Researcher: Which surface does the binder cover on this PemK/MazF family toxin from Halobacteria?

Target: MKRDADGEIVAFERGDVVWGVDPFKQDSHGTTESPDGGVAPRPWLVISTEAVPFHPEQYLCLTLTTRTWHEDAIPLAADDWVVGGAPAESSILPWSLSAIKHTFLDTTGELVARLDSVPDDDLPETGYQGQLDAAVTDAATQHIIDYLDASLHA

Starting binder: MSEEQKKKFKRALYIARFLVRVYGYDPEAAKKLEKIVEALEKKDPDEAMKLIKEFLKTIPKSQRDILELFEDL

Co-folded model of the target and the binder:
């Protein structure tokens, strides 16, 4: 991720994994959860760069999960993380392409401001899970390209 | 504060900052999260961690990936 001179996050970068809620994905999870059917927070892998329009106001992302239900899911090893990691085995879902606004990944508000005023030393960025190596990010990106290429030639 | 309490405080602060950014948009969640913020403002990491654990129990089953991020709680 990139910061300004005041230390504020101004952009996420390709390979960053950031937790966020996309309020436009209001679905029921098929569970016994309440009628609010709330949109769950998800870890988002940024796969776009400055070359994609509206950067850094939005990004193209794939999601991660600890649930590997499909053979096309890309399992992550510990060595795939350049920064941070996951406590459990995670996979990239290469079909989960979404456009995610920056503000859904770096939320603000009164409680955020109060916590940011509590002194700390060298705490990691909140909501930031880490960064994946370029090789696995490229492999996931190639997988979505292959899906789209197959559709184009269908 | 002891070194153990300082580590507990930093961990509680990190978890609280994450929870507020992710869940703070929901008014009901924000009421519960405010109590965690108050404990951290008072430099009480034991109370903050207790309240964090209570909050995590209220997270719907469909958000299991979040719980696994904090599995050592």
């Amino acid at each position: 991720m990139k910061r300004d001179a005041d230390g504020e996050i101004v952009a996420f970068e390709r390979g960053d994994v950031v937790w966020g809620v996309d309020p436009f994905k209001q679905d029921s999870h098929g569970t016994t959860e309440s009628p609010d059917g709330g949109v769950a927070p998800r870890p988002w892998l940024v796969i776009s760069t400055e070359a994609v329009p509206f950067h850094p106001e939005q990004y193209l992302c794939l999601t991660l999960t600890t649930r590997t239900w499909h053979e096309d899911a890309i399992p992550l090893a510990a060595d795939d993380w350049v920064v941070g990691g996951a406590p459990a085995e995670s996979s990239i879902l290469p079909w989960s392409l979404s456009a995610i606004k920056h503000t859904f990944l770096d939320t603000t508000g009164e409680l955020v401001a109060r916590l940011d005023s509590v002194p700390d030393d060298d705490l990691p960025e909140t909501g930031y899970q880490g960064q994946l190596d370029a090789a696995v990010t490229d492999a996931a990106t190639q997988h979505i390209i292959d899906y789209l290429d197959a559709s184009l030639h269908a | 504060m002891s070194e153990e309490q300082k580590k507990k405080f930093k961990r509680a602060l990190y978890i609280a900052r994450f929870l507020v950014r992710v869940y703070g948009y929901d008014p009901e969640a924000a009421k519960k999260l405010e109590k965690i913020v108050e404990a951290l403002e008072k430099k009480d990491p034991d109370e903050a961690m207790k309240l964090i654990k209570e909050f995590l129990k209220t997270i719907p089953k469909s958000q299991r990936d979040i719980l696994e991020l904090f599995e050592d709680l």

Modeller: The binder's first two helices lie against the target's helical L111, V112, R114 and L115 and the loop from V118 to G127. Its last helix sits by the target's W19, P41 and T66. All structures and binding changes here are computed predictions, not observations.

Researcher: What does the trial K10I/D65F do?

Modeller: It scores below the start, with no reliable pose. Binder K10, in the first helix, only grazes target L123, but D65, in the last, hydrogen-bonds to target T66. Phenylalanine cannot make those bonds, a plausible cause, though the mutations are not separated.

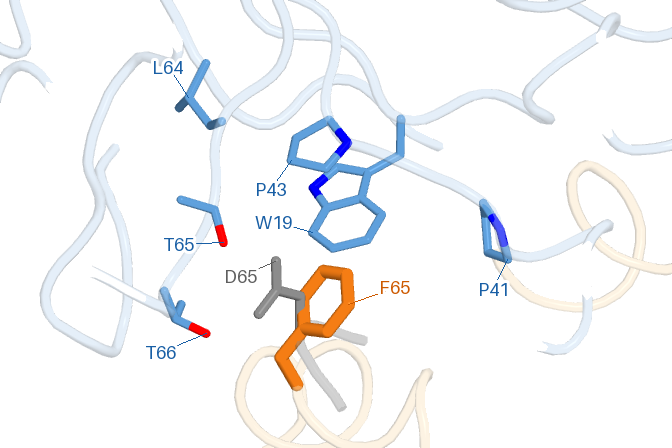
D65F near target T65 and T66, with the old side chain gray, the new one orange and target residues blue. Only one of the repeated predictions is pictured each time, with dashes for its possible hydrogen bonds; the text counts only contacts that most of the models share.

Researcher: And S62N/R64K, where a loop enters the last helix?

Modeller: The pair is predicted to bind better and becomes the working design. Binder N62 rests against target E33, which serine hardly reached. Binder R64 sat near the like charge of target R67; K64 packs against that residue, and binder E68 gains a salt bridge to it. Lysine is still positive, but may fit there more easily. Either mutation could be responsible.

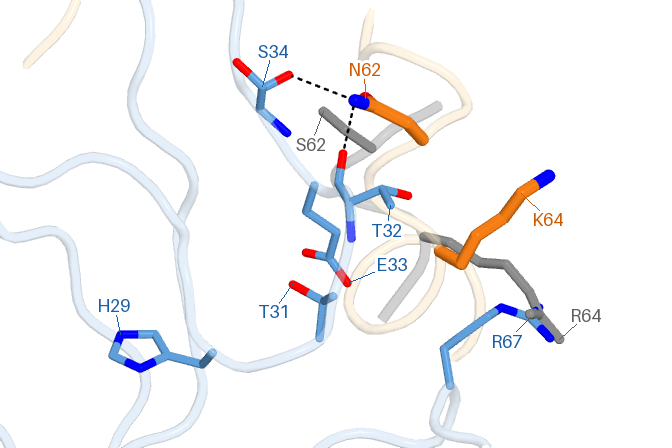
S62N/R64K with target E33, S34 and R67.

Researcher: How does E34L/L69E fare?

Modeller: Far below the working design, without a dependable pose. Binder E34, in the second helix, touches target L111 and pairs with R114, while binder L69, in the last, lies on target W19 and P87. The mutations remove a salt bridge and put a charge against nonpolar rings, and either might be costly.

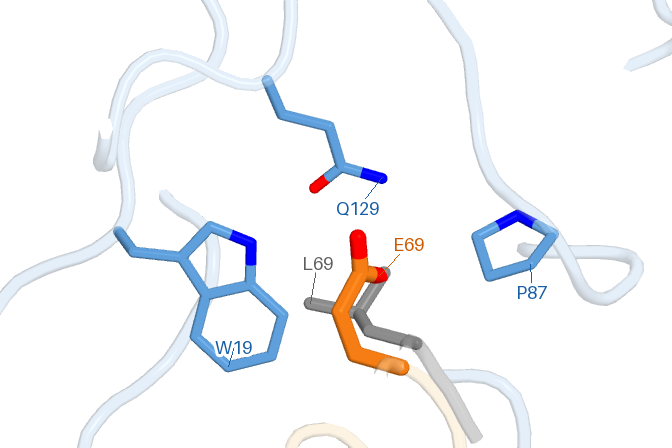
L69E beside target W19, P87 and Q129.

Researcher: What about F18Y, in the first helix?

Modeller: Predicted binding is much worse, and the placement becomes uncertain. Binder F18 fits against target W19 and G127. Tyrosine adds only a hydroxyl, so I infer that this spot lacks room or a partner for a polar tip.

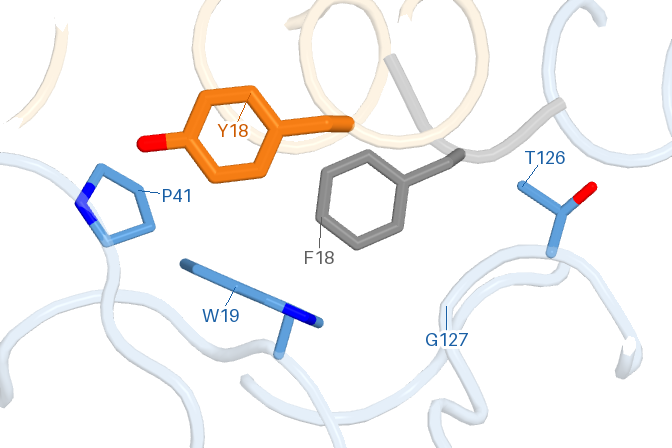
F18Y among target W19, P41, T126 and G127.

Researcher: And the trial Y14L/P60K?

Modeller: It too scores far below the working design, with no trustworthy pose. Binder Y14, in the first helix, covers target P124 and T126, and leucine may not replace that broad ring. Binder P60 scarcely meets target P35, but losing proline could loosen its loop.

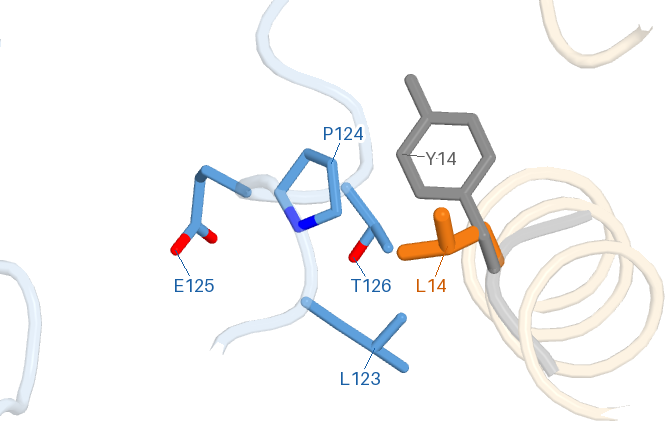
Y14L, overlaid on the earlier pose, with target L123, P124 and T126.

Researcher: What comes of V20Y/L69M?

Modeller: It is predicted to bind much worse and has no settled pose. Binder V20, in the first helix, nestles among target L111, V112 and L115, where tyrosine may be too bulky. Methionine also changes the side chain facing target W19 and P87, so the cause is unresolved.

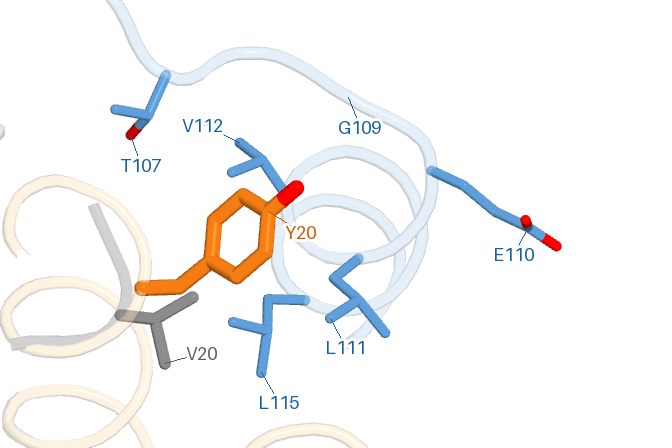
V20Y against target L111, V112 and L115.

Researcher: How about V20M/K43L?

Modeller: That scores far below the working design, again without a reliable placement. Binder K43, in a loop, only brushes target P119, so I suspect position 20 more. Methionine is nonpolar like valine, but perhaps too long for that hollow.

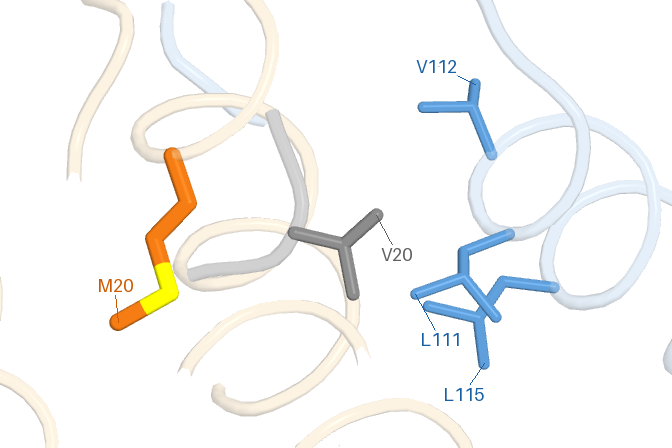
V20M, overlaid on the earlier pose, with target L111, V112 and L115.

Researcher: What does L69Y do?

Modeller: It is predicted to bind better, and is carried forward. Binder Y69 keeps leucine's contacts with target W19 and P87 and also reaches Q129. A flat aromatic ring probably suits the tryptophan and proline, with a polar tip compatible with glutamine.

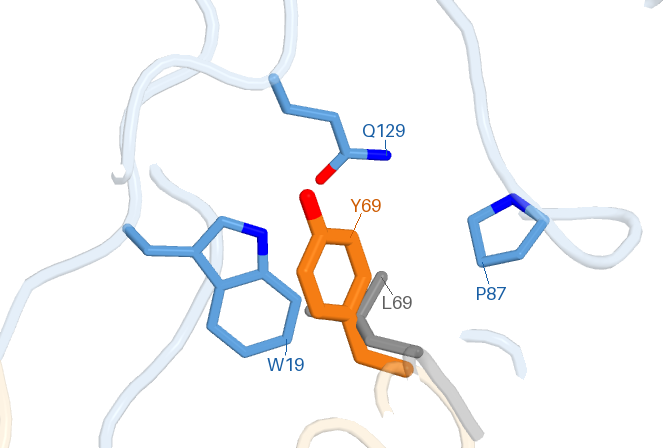
L69Y with target W19, P87 and Q129.

Researcher: And R21K/E71Q?

Modeller: This scores above the working design and replaces it. In the first helix, binder K21 keeps arginine's salt bridge to target E125 and its backbone hydrogen bond to T107. It gives up the bridge to target D106 but bonds to the backbone of T126. Binder Q71, in the tail, has no lasting target contact, though removing a negative charge near an acidic target could also help.

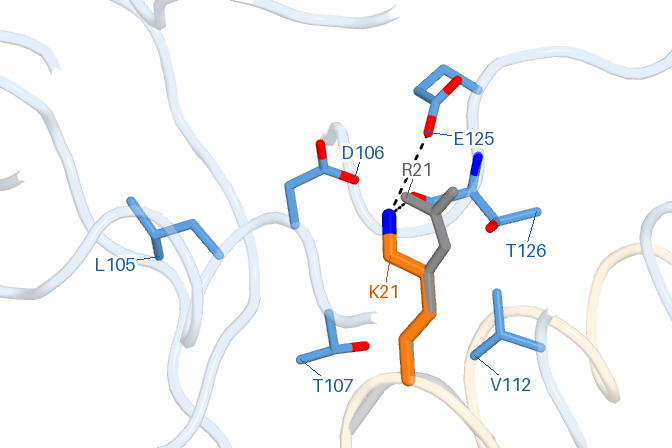
R21K among target D106, T107, E125 and T126.

Researcher: Where does Y23M/E41D land?

Modeller: Far below the working design, with its pose in doubt. Binder Y23, in the first helix, lies on target P41, and binder E41, in the second, forms a salt bridge with target R114. Methionine lacks a ring to lay on proline, and aspartate keeps the charge but may fall short of the arginine.

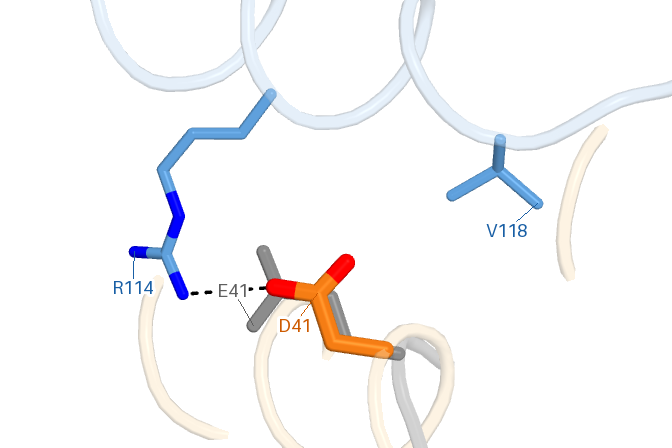
E41D near target R114 and V118.

Researcher: What about the loop mutations Y25F/N62S?

Modeller: They score about level with the working design, which stays. Binder F25 touches target V21, P23 and V39 just as tyrosine does, suggesting the hydroxyl is dispensable. Binder S62 loses asparagine's hydrogen bond to the backbone of target E33 and rests on S34 instead, while binder K21 adds contact with target T107.

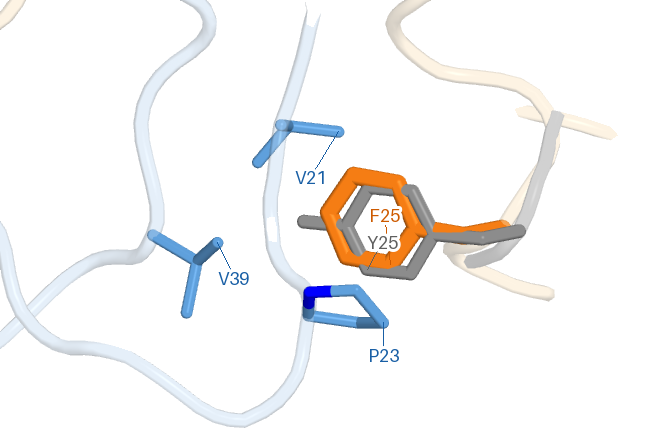
Y25F with target V21, P23 and V39.

Researcher: And E34L alone?

Modeller: Predicted binding is essentially unchanged, and the mutation is not kept. Binder L34 loses the salt bridge to target R114 but still touches L111. Binder V37 gains contact with target L111, and binder Y69 with target Q129. That bridge looks expendable, which points to L69E in the earlier pair, although the surrounding design has since changed.

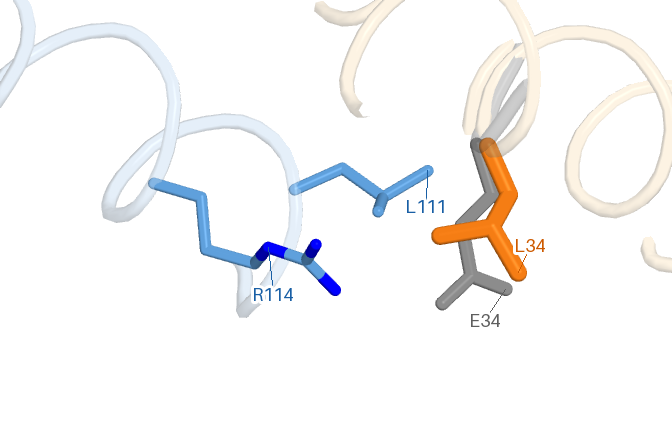
E34L beside target L111 and R114.

Researcher: How does F9Q/V20R do?

Modeller: It is predicted to bind far worse, with no credible pose. Binder F9, in the first helix, loses the ring that covers target V118. Binder R20 would bring a long, charged chain to the nonpolar hollow near target R114. All three larger residues at position 20 fare badly, though each comes with a second mutation.

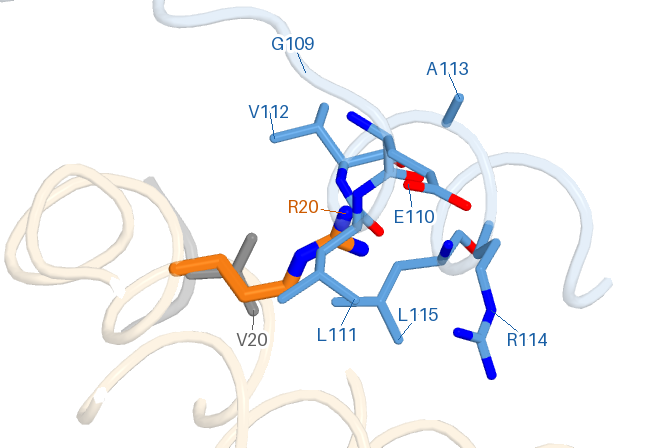
V20R, overlaid on the earlier pose, with target L111, V112, R114 and L115.

Researcher: What happens with K21R/N62D?

Modeller: It scores far below the working design. Binder R21 regains target D106 but loses the E125 bridge and the T126 backbone bond. Binder D62 leaves target E33 and only skims D27 and T32. Binder L13 also loses target D120, and binder V22 loses target W19. Earlier working designs accommodate arginine, so I suspect repulsion between the new aspartate and this acidic loop, but both mutations may contribute.

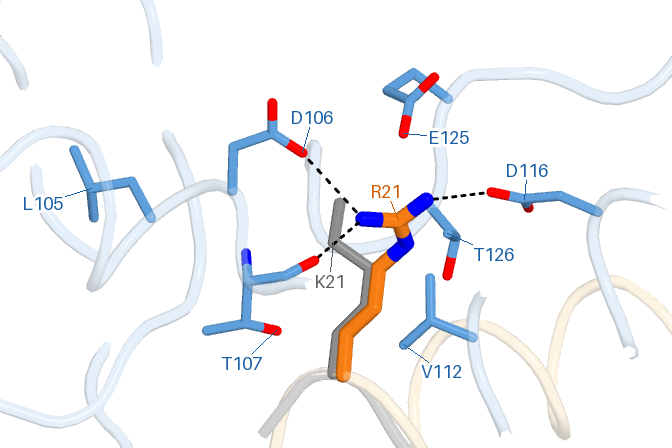
K21R with target D106, T107, E125 and T126.

Researcher: And Y23H/E41N?

Modeller: Much worse binding is predicted, and no pose is convincing. Histidine offers target P41 a smaller, more polar ring, and asparagine cannot form a salt bridge with target R114. These two binder positions only ever change together, so I cannot say which matters more.

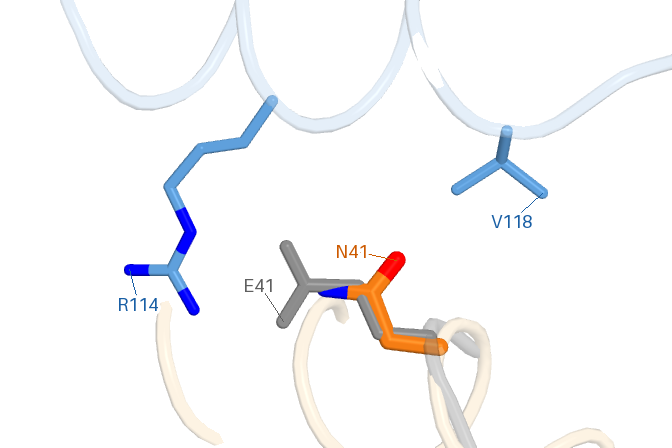
E41N, overlaid on the earlier pose, with target R114 and V118.

Researcher: What does A30Q/E68D give?

Modeller: It scores about the same, so the working design stands. Binder Q30, in the second helix, reaches target L111 more fully, and binder D68 keeps the hydrogen bond to target T66 while pairing with R67. Elsewhere, binder K21 bridges to target D106, binder Y25 bonds to the backbone of target V39, and binder Y69 touches target Q129. The contacts do not explain the lack of gain.

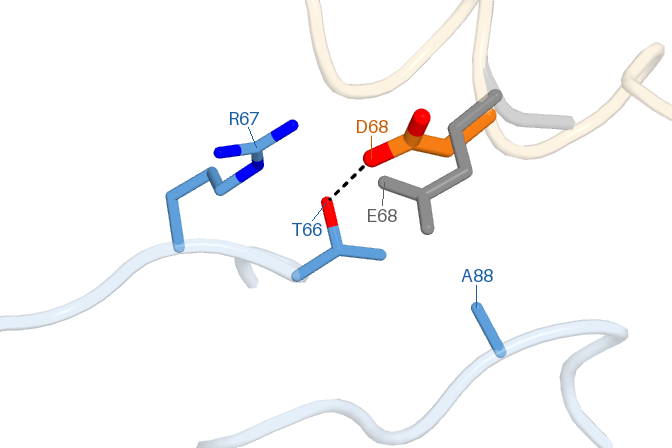
D68, from the mutation E68D, beside target T66, R67 and A88.

Researcher: And L40I/I66Y?

Modeller: That pair is predicted to bind much worse. Binder I40, in the second helix, sits closer to target L115 and V118, and binder Y66, in the last, adds target P43 to its W19 contact. However, binder L13, Y14 and Y25 lose target D120, T126 and P23, respectively. The new shapes may nudge the binder away from its wider fit.

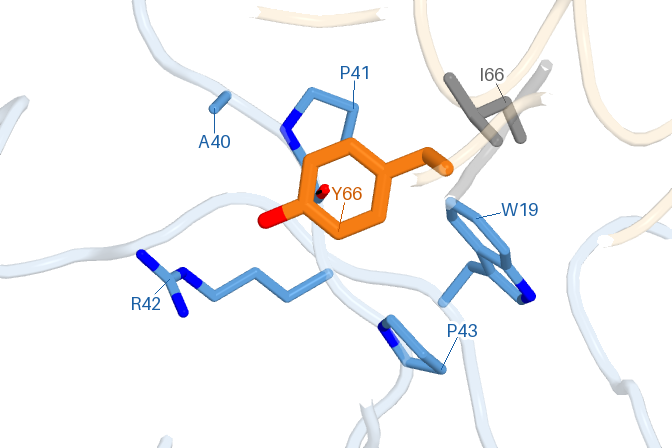
I66Y near target W19, P41 and P43.

Researcher: Which design comes out best overall?

Modeller: The one carrying R21K/S62N/R64K/L69Y/E71Q. It scores far above the start, and its predicted interface is confident.

Final binder: MSEEQKKKFKRALYIARFLVKVYGYDPEAAKKLEKIVEALEKKDPDEAMKLIKEFLKTIPKNQKDILEYFQDL

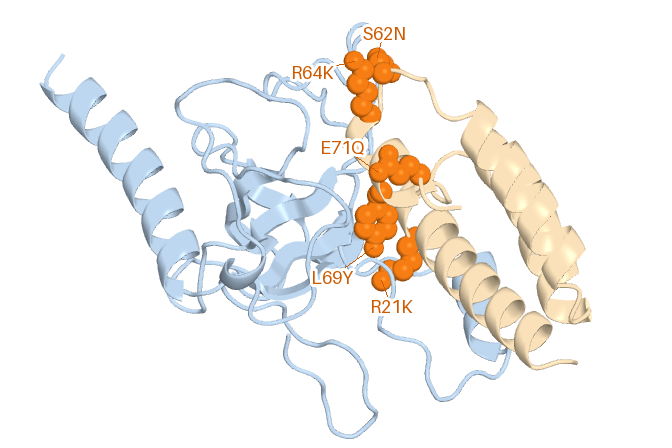
The final complex, with the target pale blue, the binder pale orange and side chains changed from the start as orange spheres.

Researcher: So what does this target want from a binder?

Modeller: The predictions favor a closely fitted first helix: compact, nonpolar V20 against target L111, V112 and L115, and aromatic F9, Y14, F18 and Y23 against target V118, P124, W19 and P41, respectively. Binder R17 bonds to the target backbone throughout the designs kept, though it is never varied. Binder K21 suits target E125 and T126, and binder E41 reaches target R114. In the last helix, they favor tyrosine at 69 on target W19 and P87, lysine at 64 beside target R67, and acids at 65 and 68 bonding to target T66. Binder positions 25, 30 and 34 seem more forgiving.

The clearest thing to avoid is a hydroxyl on binder F18. With less certainty, because the evidence comes from paired mutations, the predictions disfavor bulk at binder positions 20 and 66, negative charge at 62 and 69, and shorter side chains at 41.